The target is a fibronectin type-III domain of human usherin: PVVPPILLDVKSRMMLVTWQHPRKSNGVITHYNIYLHGRLYLRTPGNVTNCTVMHLHPYTAYKFQVEACTSKGCSLSPESQTVWTLPG

The starting binder is a nanobody (VHH) of 123 residues: EVQLVESGGGVVQPGGSLRLSCAASGFTSSIEVMYWYRQAAGIERELIASISRDGTTYYVDSVKGRFTISRDNSENTMYLQMNSLRAEDTGLYYCAASRIYVDFPEFLIPDYWGQGTLVTVSS

Predicted starting complex, target first:
Amino acid sequence: PVVPPILLDVKSRMMLVTWQHPRKSNGVITHYNIYLHGRLYLRTPGNVTNCTVMHLHPYTAYKFQVEACTSKGCSLSPESQTVWTLPG
Amino acid sequence: EVQLVESGGGVVQPGGSLRLSCAASGFTSSIEVMYWYRQAAGIERELIASISRDGTTYYVDSVKGRFTISRDNSENTMYLQMNSLRAEDTGLYYCAASRIYVDFPEFLIPDYWGQGTLVTVSS
Repeated sequence: PVVPPILLDVKSRMMLVTWQHPRKSNGVITHYNIYLHGRLYLRTPGNVTNCTVMHLHPYTAYKFQVEACTSKGCSLSPESQTVWTLPG
Repeated sequence: EVQLVESGGGVVQPGGSLRLSCAASGFTSSIEVMYWYRQAAGIERELIASISRDGTTYYVDSVKGRFTISRDNSENTMYLQMNSLRAEDTGLYYCAASRIYVDFPEFLIPDYWGQGTLVTVSS
């Protein structure tokens, strides 16, 4: 099972989205897909476990999911906690 | 909804120049980043340049120094000035846009795409 991403370093217009390699997998992680409110917006190499998301709106709720993929398929995490950006 | 329409493609000799335009319409206030991608025959689309609302730019190494991206937020239009064109620049050029930005834009999947404009560099 894939753990939801963790949202850190929250500012008014940015935050750090972090995730972990799954503890069990059916092979080498080839890439991660990152979803914002159900929409795919990032595809990263399998050795990447974080990304800074910028140009967000102040005082706005965000939540993310991560999907870990191997040559055999993908597994999607539950949604992260909801995090509010700071006021502007 | 956001709609993107490219124009300005054509045939040019090596060493020549072209200027591409991308006009955005619809909910354009939601657009934070605009992109140019290109696709050569038999290859996946590749990001070549992007520009954020505040004017921050990114270029892949193969076009740095030759291509210039710019953006007119008041007219919701993005441009790509392509100089010193080479045969390997031939391809279908797509405008794309997204609502958010990241510190490594090559990982970003745009929310919206245009239909493409063809650029052919041949003698």

The site centres on two target strands, R39 to P45 and C51 to M54, with L36 nearby and loop residues R13, V48 and H55 to H57 around them. The nanobody meets it mainly through its CDR3 loop, whose backbone hydrogen-bonds to both strands. Residues are numbered sequentially along each chain, without an antibody numbering scheme. All structures and binding changes here come from computer predictions, and none has been measured. Each mutant is built on the current lead and compared with it, beginning with the starting binder.

Problem: What happens when two CDR3 aspartates become aromatic, through D103Y and D111F?

Solution: Computed binding goes down. In the current lead, D103 hydrogen-bonds to target T52 and D111 forms a salt bridge with target R39. Phenylalanine cannot supply that charge pair, which may explain the loss, but the mutant has no reliable pose and neither mutation is tested alone.

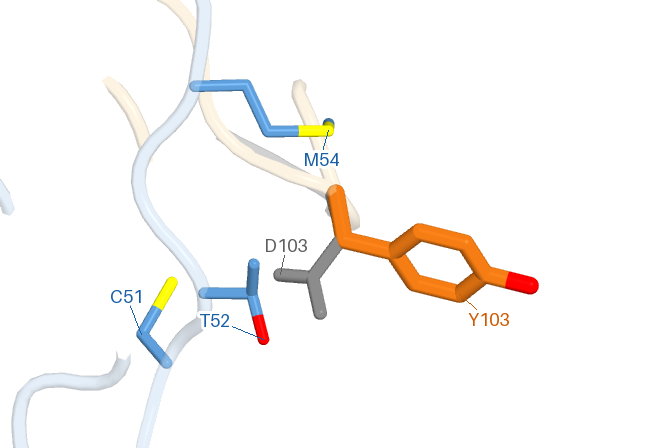
D103Y beside target C51, T52 and M54, with the old side chain gray, the new one orange and target residues blue. Dashes in these pictures mark polar contacts in a single prediction; only those that persist from model to model count as bonds in the text.

Problem: How does the binder fare with two smaller CDR3 side chains, I100V and F107V?

Solution: It is predicted to bind worse. Binder I100 rests against target L36 and Y41, while F107 covers target T44, P45 and V48. The new contacts are uncertain, but valines would plausibly fill less of both patches.

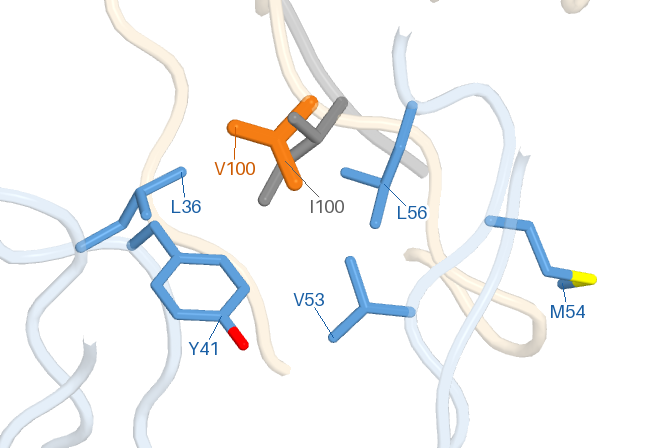
I100V overlaid on the earlier pose, among target L36, Y41 and V53.

Problem: What do D103N, F107L and D111Y do together in CDR3?

Solution: The modelled interaction gets weaker. The binder loses negative charges beside target T52 and R39, along with the aromatic ring over target P45. Without a dependable structure for the mutant, the cost cannot be divided among the three.

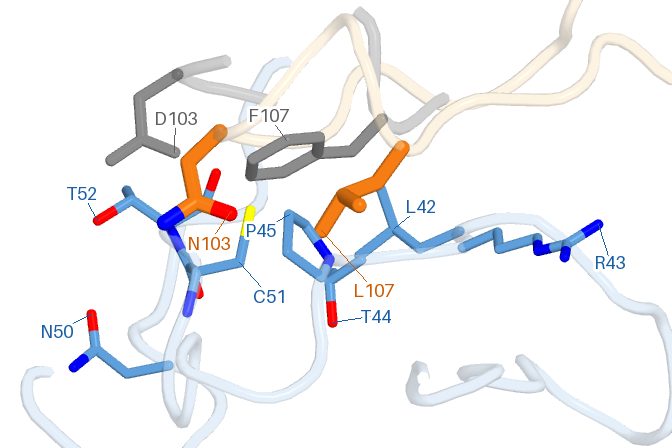
F107L and D103N overlaid on the earlier pose, near target T44, P45 and T52.

Problem: What follows from V102T and I109L, two CDR3 mutations that preserve size?

Solution: Computed binding drops. Binder V102 sits against target L42, C51 and V53, and I109 lies along target L40 to R43. Threonine brings a hydroxyl to a nonpolar patch, and leucine branches at a different carbon. Either could disturb the fit, though the mutant's position is unresolved.

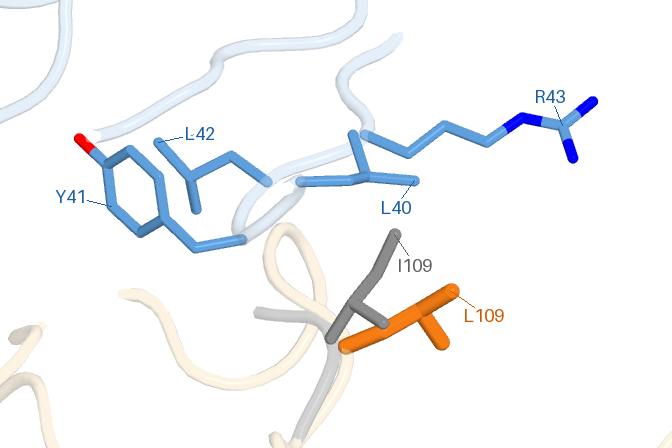
I109L overlaid on the earlier pose, along target L40 to R43.

Problem: What is the effect of S29F in CDR1 with Y112K in CDR3?

Solution: Computed binding goes up, and this mutant becomes the current lead. Neither position touches the target steadily before or after, so direct contacts do not explain the gain. Elsewhere, binder E32 lets go of target H55 while binder R53 settles against it. Binder R99 leaves the like-charged target R39 and hydrogen-bonds to target H55 and H57, which suggests an indirect benefit.

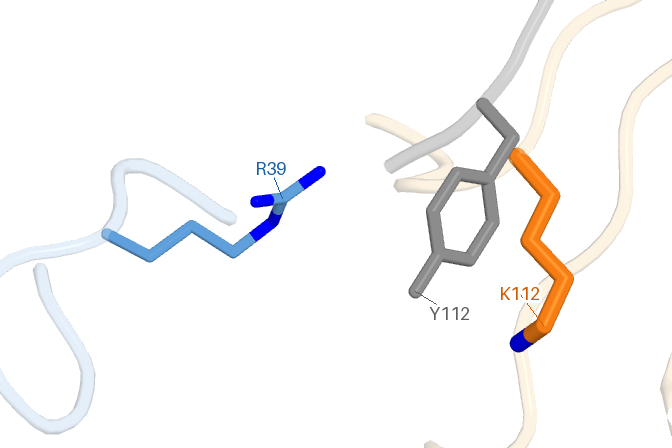
Y112K shown with target R39.

Problem: How does the current lead respond to trimming CDR3 with D103G and I109A?

Solution: The modelled interaction gets much weaker, and no clear pose emerges. Glycine removes the side chain that meets target T52 and makes the backbone more flexible. Alanine removes most of the hydrocarbon lying on target L40 and Y41. Both positions pair with target strands, so these mutations may loosen that pairing.

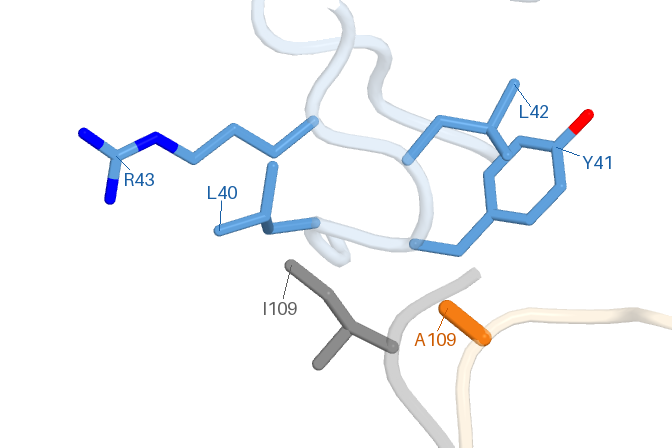
I109A overlaid on the earlier pose, along target L40 to R43.

Problem: What if two CDR3 rings are replaced, through Y101I and F107Q?

Solution: This mutant is predicted to bind far worse. Binder Y101 lies against target M54 and H55, and F107 against target T44, P45 and V48. Polar glutamine is probably a poor match for the latter patch, although the mutant cannot be placed reliably and Y101I may also contribute.

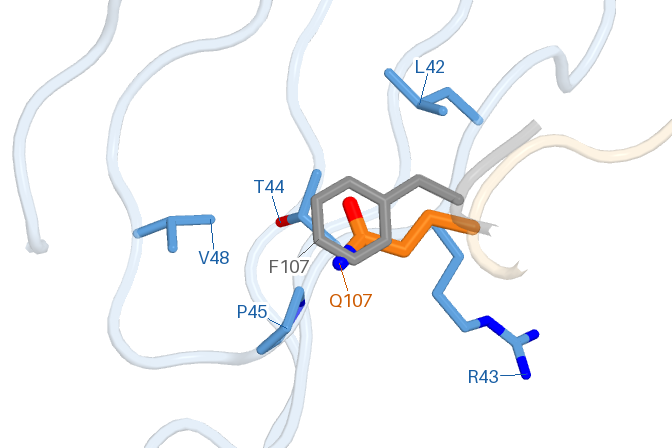
F107Q near target T44, P45 and V48.

Problem: Where do the CDR3 mutations R99V and L108V take the design?

Solution: The modelled interaction gets stronger, and both mutations are kept. Binder R99 hydrogen-bonds to target H55 and H57 but sits near the positive target R13, whereas V99 only brushes target Y41 and H55. Position 108 grazes target Y41 and L42 with either side chain. Binder D111 regains its salt bridge to target R39, so better charge pairing may be the reason, even though binder R53 now approaches target R13.

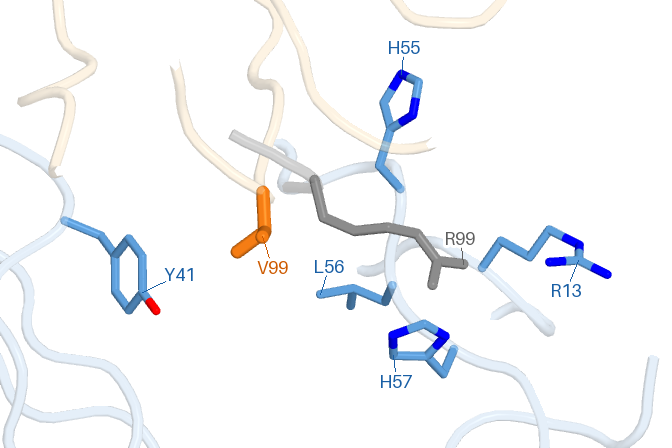
R99V among target R13, Y41, H55 and H57.

Problem: What comes of combining F107D and I109V in CDR3?

Solution: Computed binding falls steeply, leaving no trustworthy pose. Aspartate puts a charge where the ring covers target P45 and V48, and valine shortens the side chain along target L40 to R43. Burying an unpaired charge is usually costly and is a likely part of the loss.

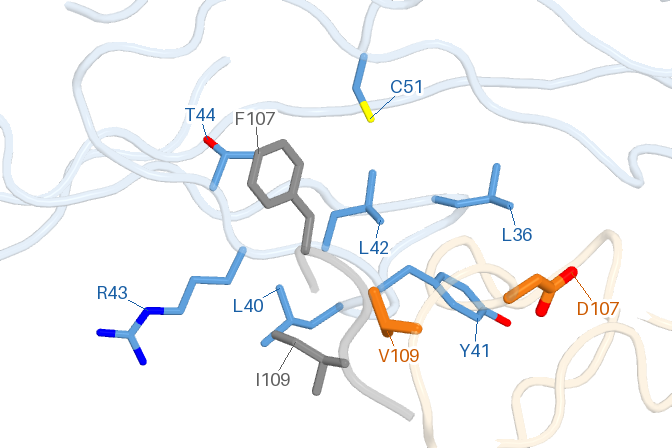
F107D and I109V overlaid on the earlier pose, beside target L40 to T44.

Problem: What do V33I in CDR1 and S52G in CDR2 change?

Solution: The mutant is predicted to bind better and takes over as the current lead. Binder V33 only skims target H55, while the longer I33 packs against it. Binder position 52 stays in slight contact with that histidine, and binder I31 gains contact with target H57. Closer packing on this target loop may account for the gain.

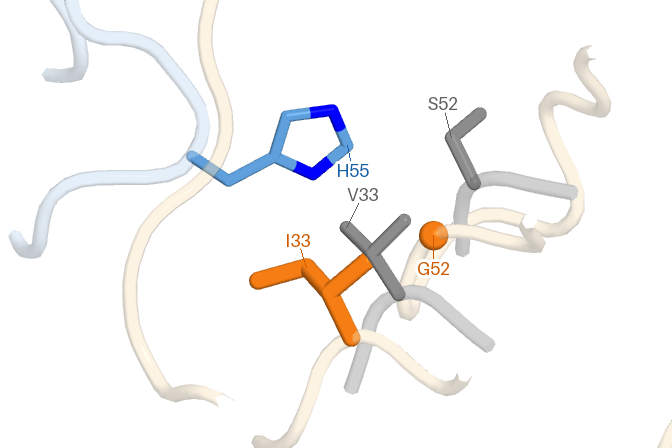
V33I and S52G around target H55.

Problem: How do two amides perform, R53Q in CDR2 and D103N in CDR3?

Solution: Computed binding is essentially unchanged, so the current lead stays. Binder R53 leans on target H57, whereas Q53 hydrogen-bonds to target H55. Binder N103 keeps the backbone pairing with target T52 but loses a hydrogen bond to its side chain. The charge at 103 appears dispensable here, unless the two mutations offset each other.

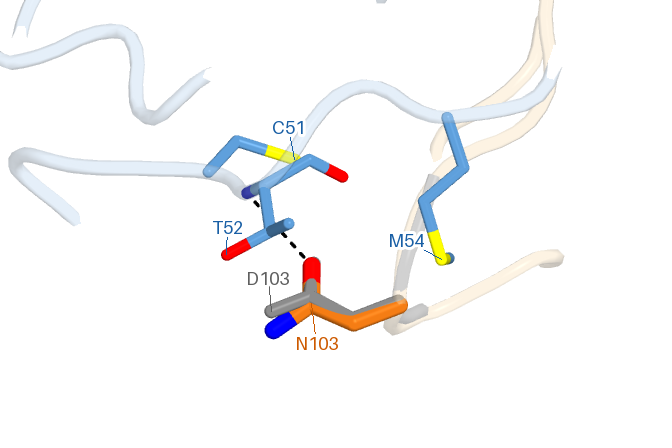
D103N beside target C51, T52 and M54.

Problem: What results from G52L and D54T in CDR2, together with V102M in CDR3?

Solution: The modelled interaction weakens sharply. Binder G52 and D54 lie at the edge of target H55, and V102 nestles against target L42, T52 and V53. Leucine or methionine may be too large for these spaces, but there is no reliable pose to confirm crowding.

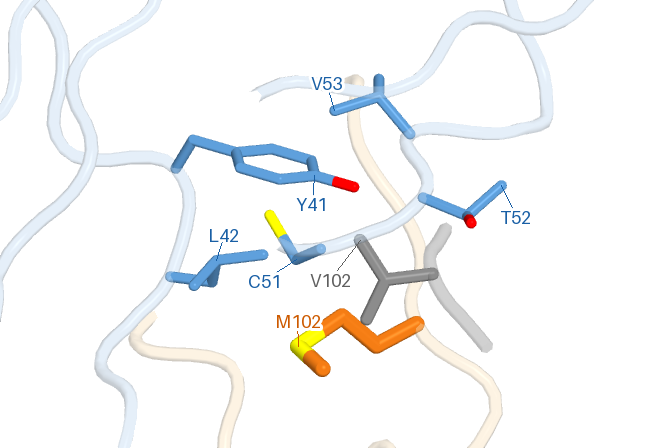
V102M among target L42, C51, T52 and V53.

Problem: How does the CDR3 pair I109L and D111Y compare with the current lead?

Solution: It is predicted to bind far worse, with its placement uncertain. Tyrosine cannot keep the salt bridge to target R39, and leucine reshapes the side chain lying on target L40 to R43. Each mutation has appeared in an earlier losing mutant, which makes both suspect without isolating either.

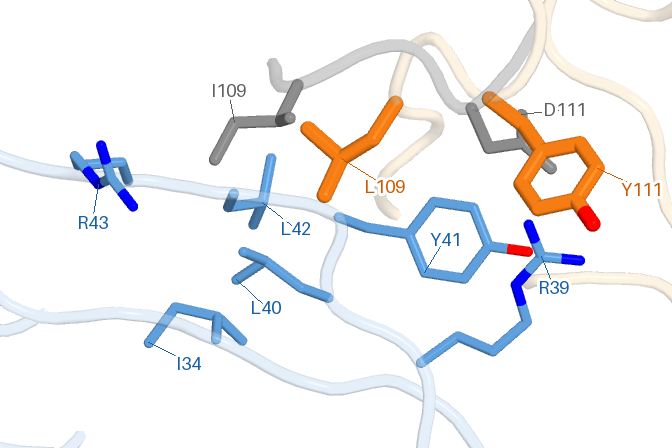
I109L and D111Y overlaid on the earlier pose, along target R39 to R43.

Problem: What happens with one mutation in each CDR, I33H, G52A and D103Y?

Solution: Computed binding rises, and all three carry forward. Binder H33 keeps the contact with target H55, and the methyl of binder A52 now presses on it too. Y103 gives up the aspartate's side-chain hydrogen bonds but retains backbone pairing with target T52 and packing on target M54. Binder I100 and V102 also pick up target L36 and C51, respectively.

A snugger fit may explain the gain, though no single mutation earns the credit. D103Y also appears in the first mutant, so D111F now looks the likelier cause of that loss, allowing for the different background.

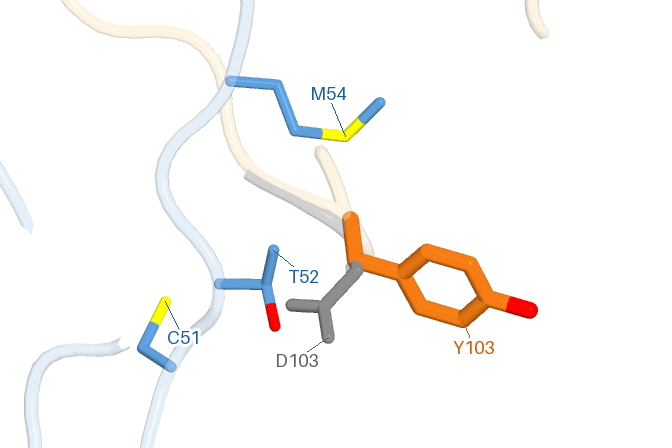
D103Y shown with target C51, T52 and M54.

Problem: What do the neighbouring CDR3 mutations Y101A and V102T do?

Solution: Computed binding goes down a long way. Binder A101 keeps its backbone hydrogen bond to target M54 but no longer reaches target H55. T102 still touches target L42 and C51 but loses target T52 and V53. Binder Y103 also loses its backbone bond to target T52, suggesting that side-chain packing helps hold the strands together.

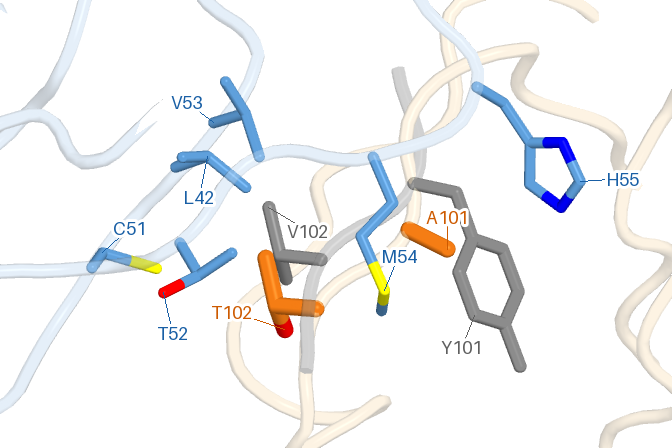
V102T and Y101A beside target L42 and C51 to H55.

Problem: What is the outcome of two hydrophobic exchanges in CDR3, I100L and F107M?

Solution: The modelled interaction becomes much weaker, and the new contacts cannot be assigned. Binder I100 fits against target L36, Y41 and L42, while F107 presents a flat ring to target T44, P45 and V48. Both replacements are nonpolar, so shape probably matters at one or both positions.

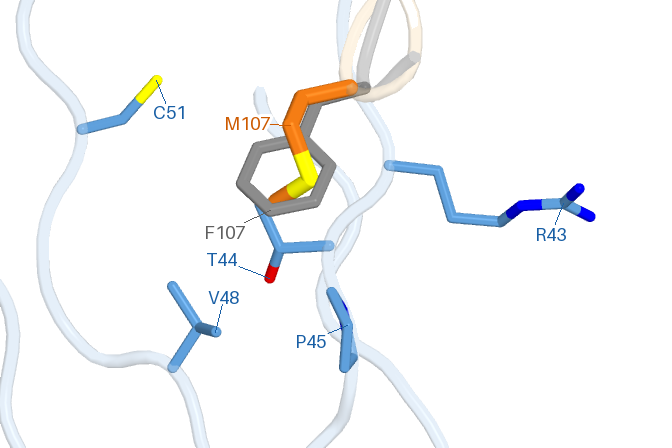
F107M overlaid on the earlier pose, near target T44, P45 and V48.

Problem: How does H33N in CDR1 combine with V102W and Y103W in CDR3?

Solution: The mutant is predicted to bind much worse and has no settled pose. The mutations alter side chains that touch target H55, the patch around target L42 and V53, and target M54, respectively. Tryptophan in the space of binder V102 is a plausible source of clashes, though the other two may add to the loss.

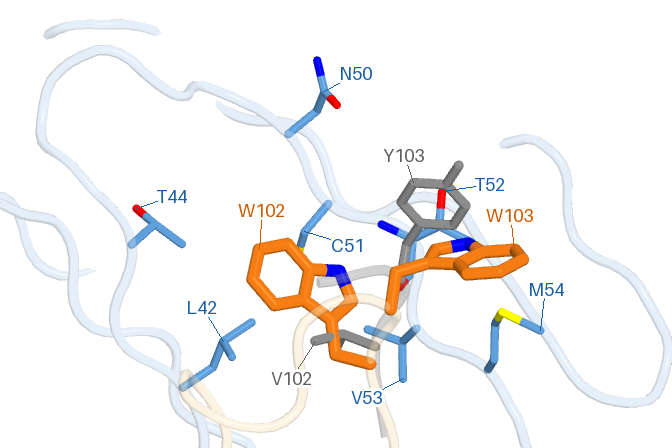
V102W and Y103W near target L42 and N50 to M54.

Problem: What about A52S in CDR2 with V108A in CDR3?

Solution: Computed binding drops heavily. Serine adds a hydroxyl where binder A52 meets target H55, and alanine trims the side chain touching target L42. With no dependable pose, these modest contacts do not readily explain so large a loss.

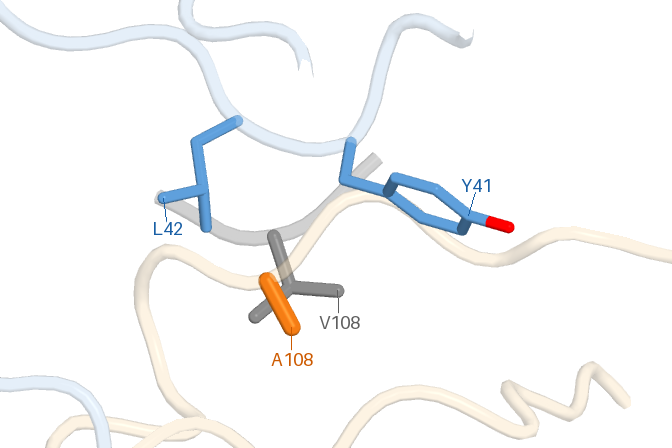
V108A overlaid on the earlier pose, beside target Y41 and L42.

The best design overall is the lead established by I33H, G52A and D103Y, and it is predicted to bind far better than the starting binder. Relative to the start, it carries S29F, V33H, S52A, R99V, D103Y, L108V and Y112K.

Its sequence is: EVQLVESGGGVVQPGGSLRLSCAASGFTFSIEHMYWYRQAAGIERELIASIARDGTTYYVDSVKGRFTISRDNSENTMYLQMNSLRAEDTGLYYCAASVIYVYFPEFVIPDKWGQGTLVTVSS

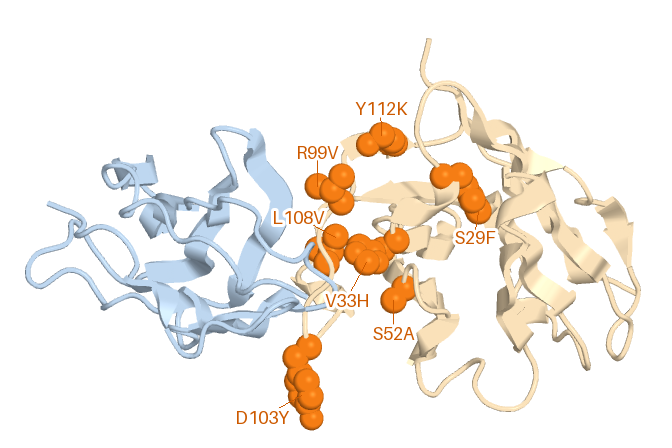
The whole final complex, with the target pale blue, the binder pale orange and side chains that differ from the start as orange spheres.

The predictions favor a binder whose CDR3 pairs with both target strands. The backbones of binder Y101 and Y103 bond to target M54 and T52, and those of binder F107 and I109 to target R43 and Y41. Around this frame they favor isoleucine at binder positions 100 and 109, a compact valine at 102, aromatic rings at 101 and 107, and an aspartate at 111 facing target R39. Position 103 is more permissive, keeping its backbone pairing as aspartate, asparagine or tyrosine. The preferred design also surrounds target H55 with binder H33, A52 and Y101, and has an uncharged valine at 99, where arginine sits near target R39 or R13.

The predictions disfavor mutants that remove the ring at 107 or the charge at 111, put polar or bulky residues at 102, or reshape the isoleucines at 100 and 109, even conservatively. Because every mutant combines mutations, these preferences are inferred from patterns across the mutants.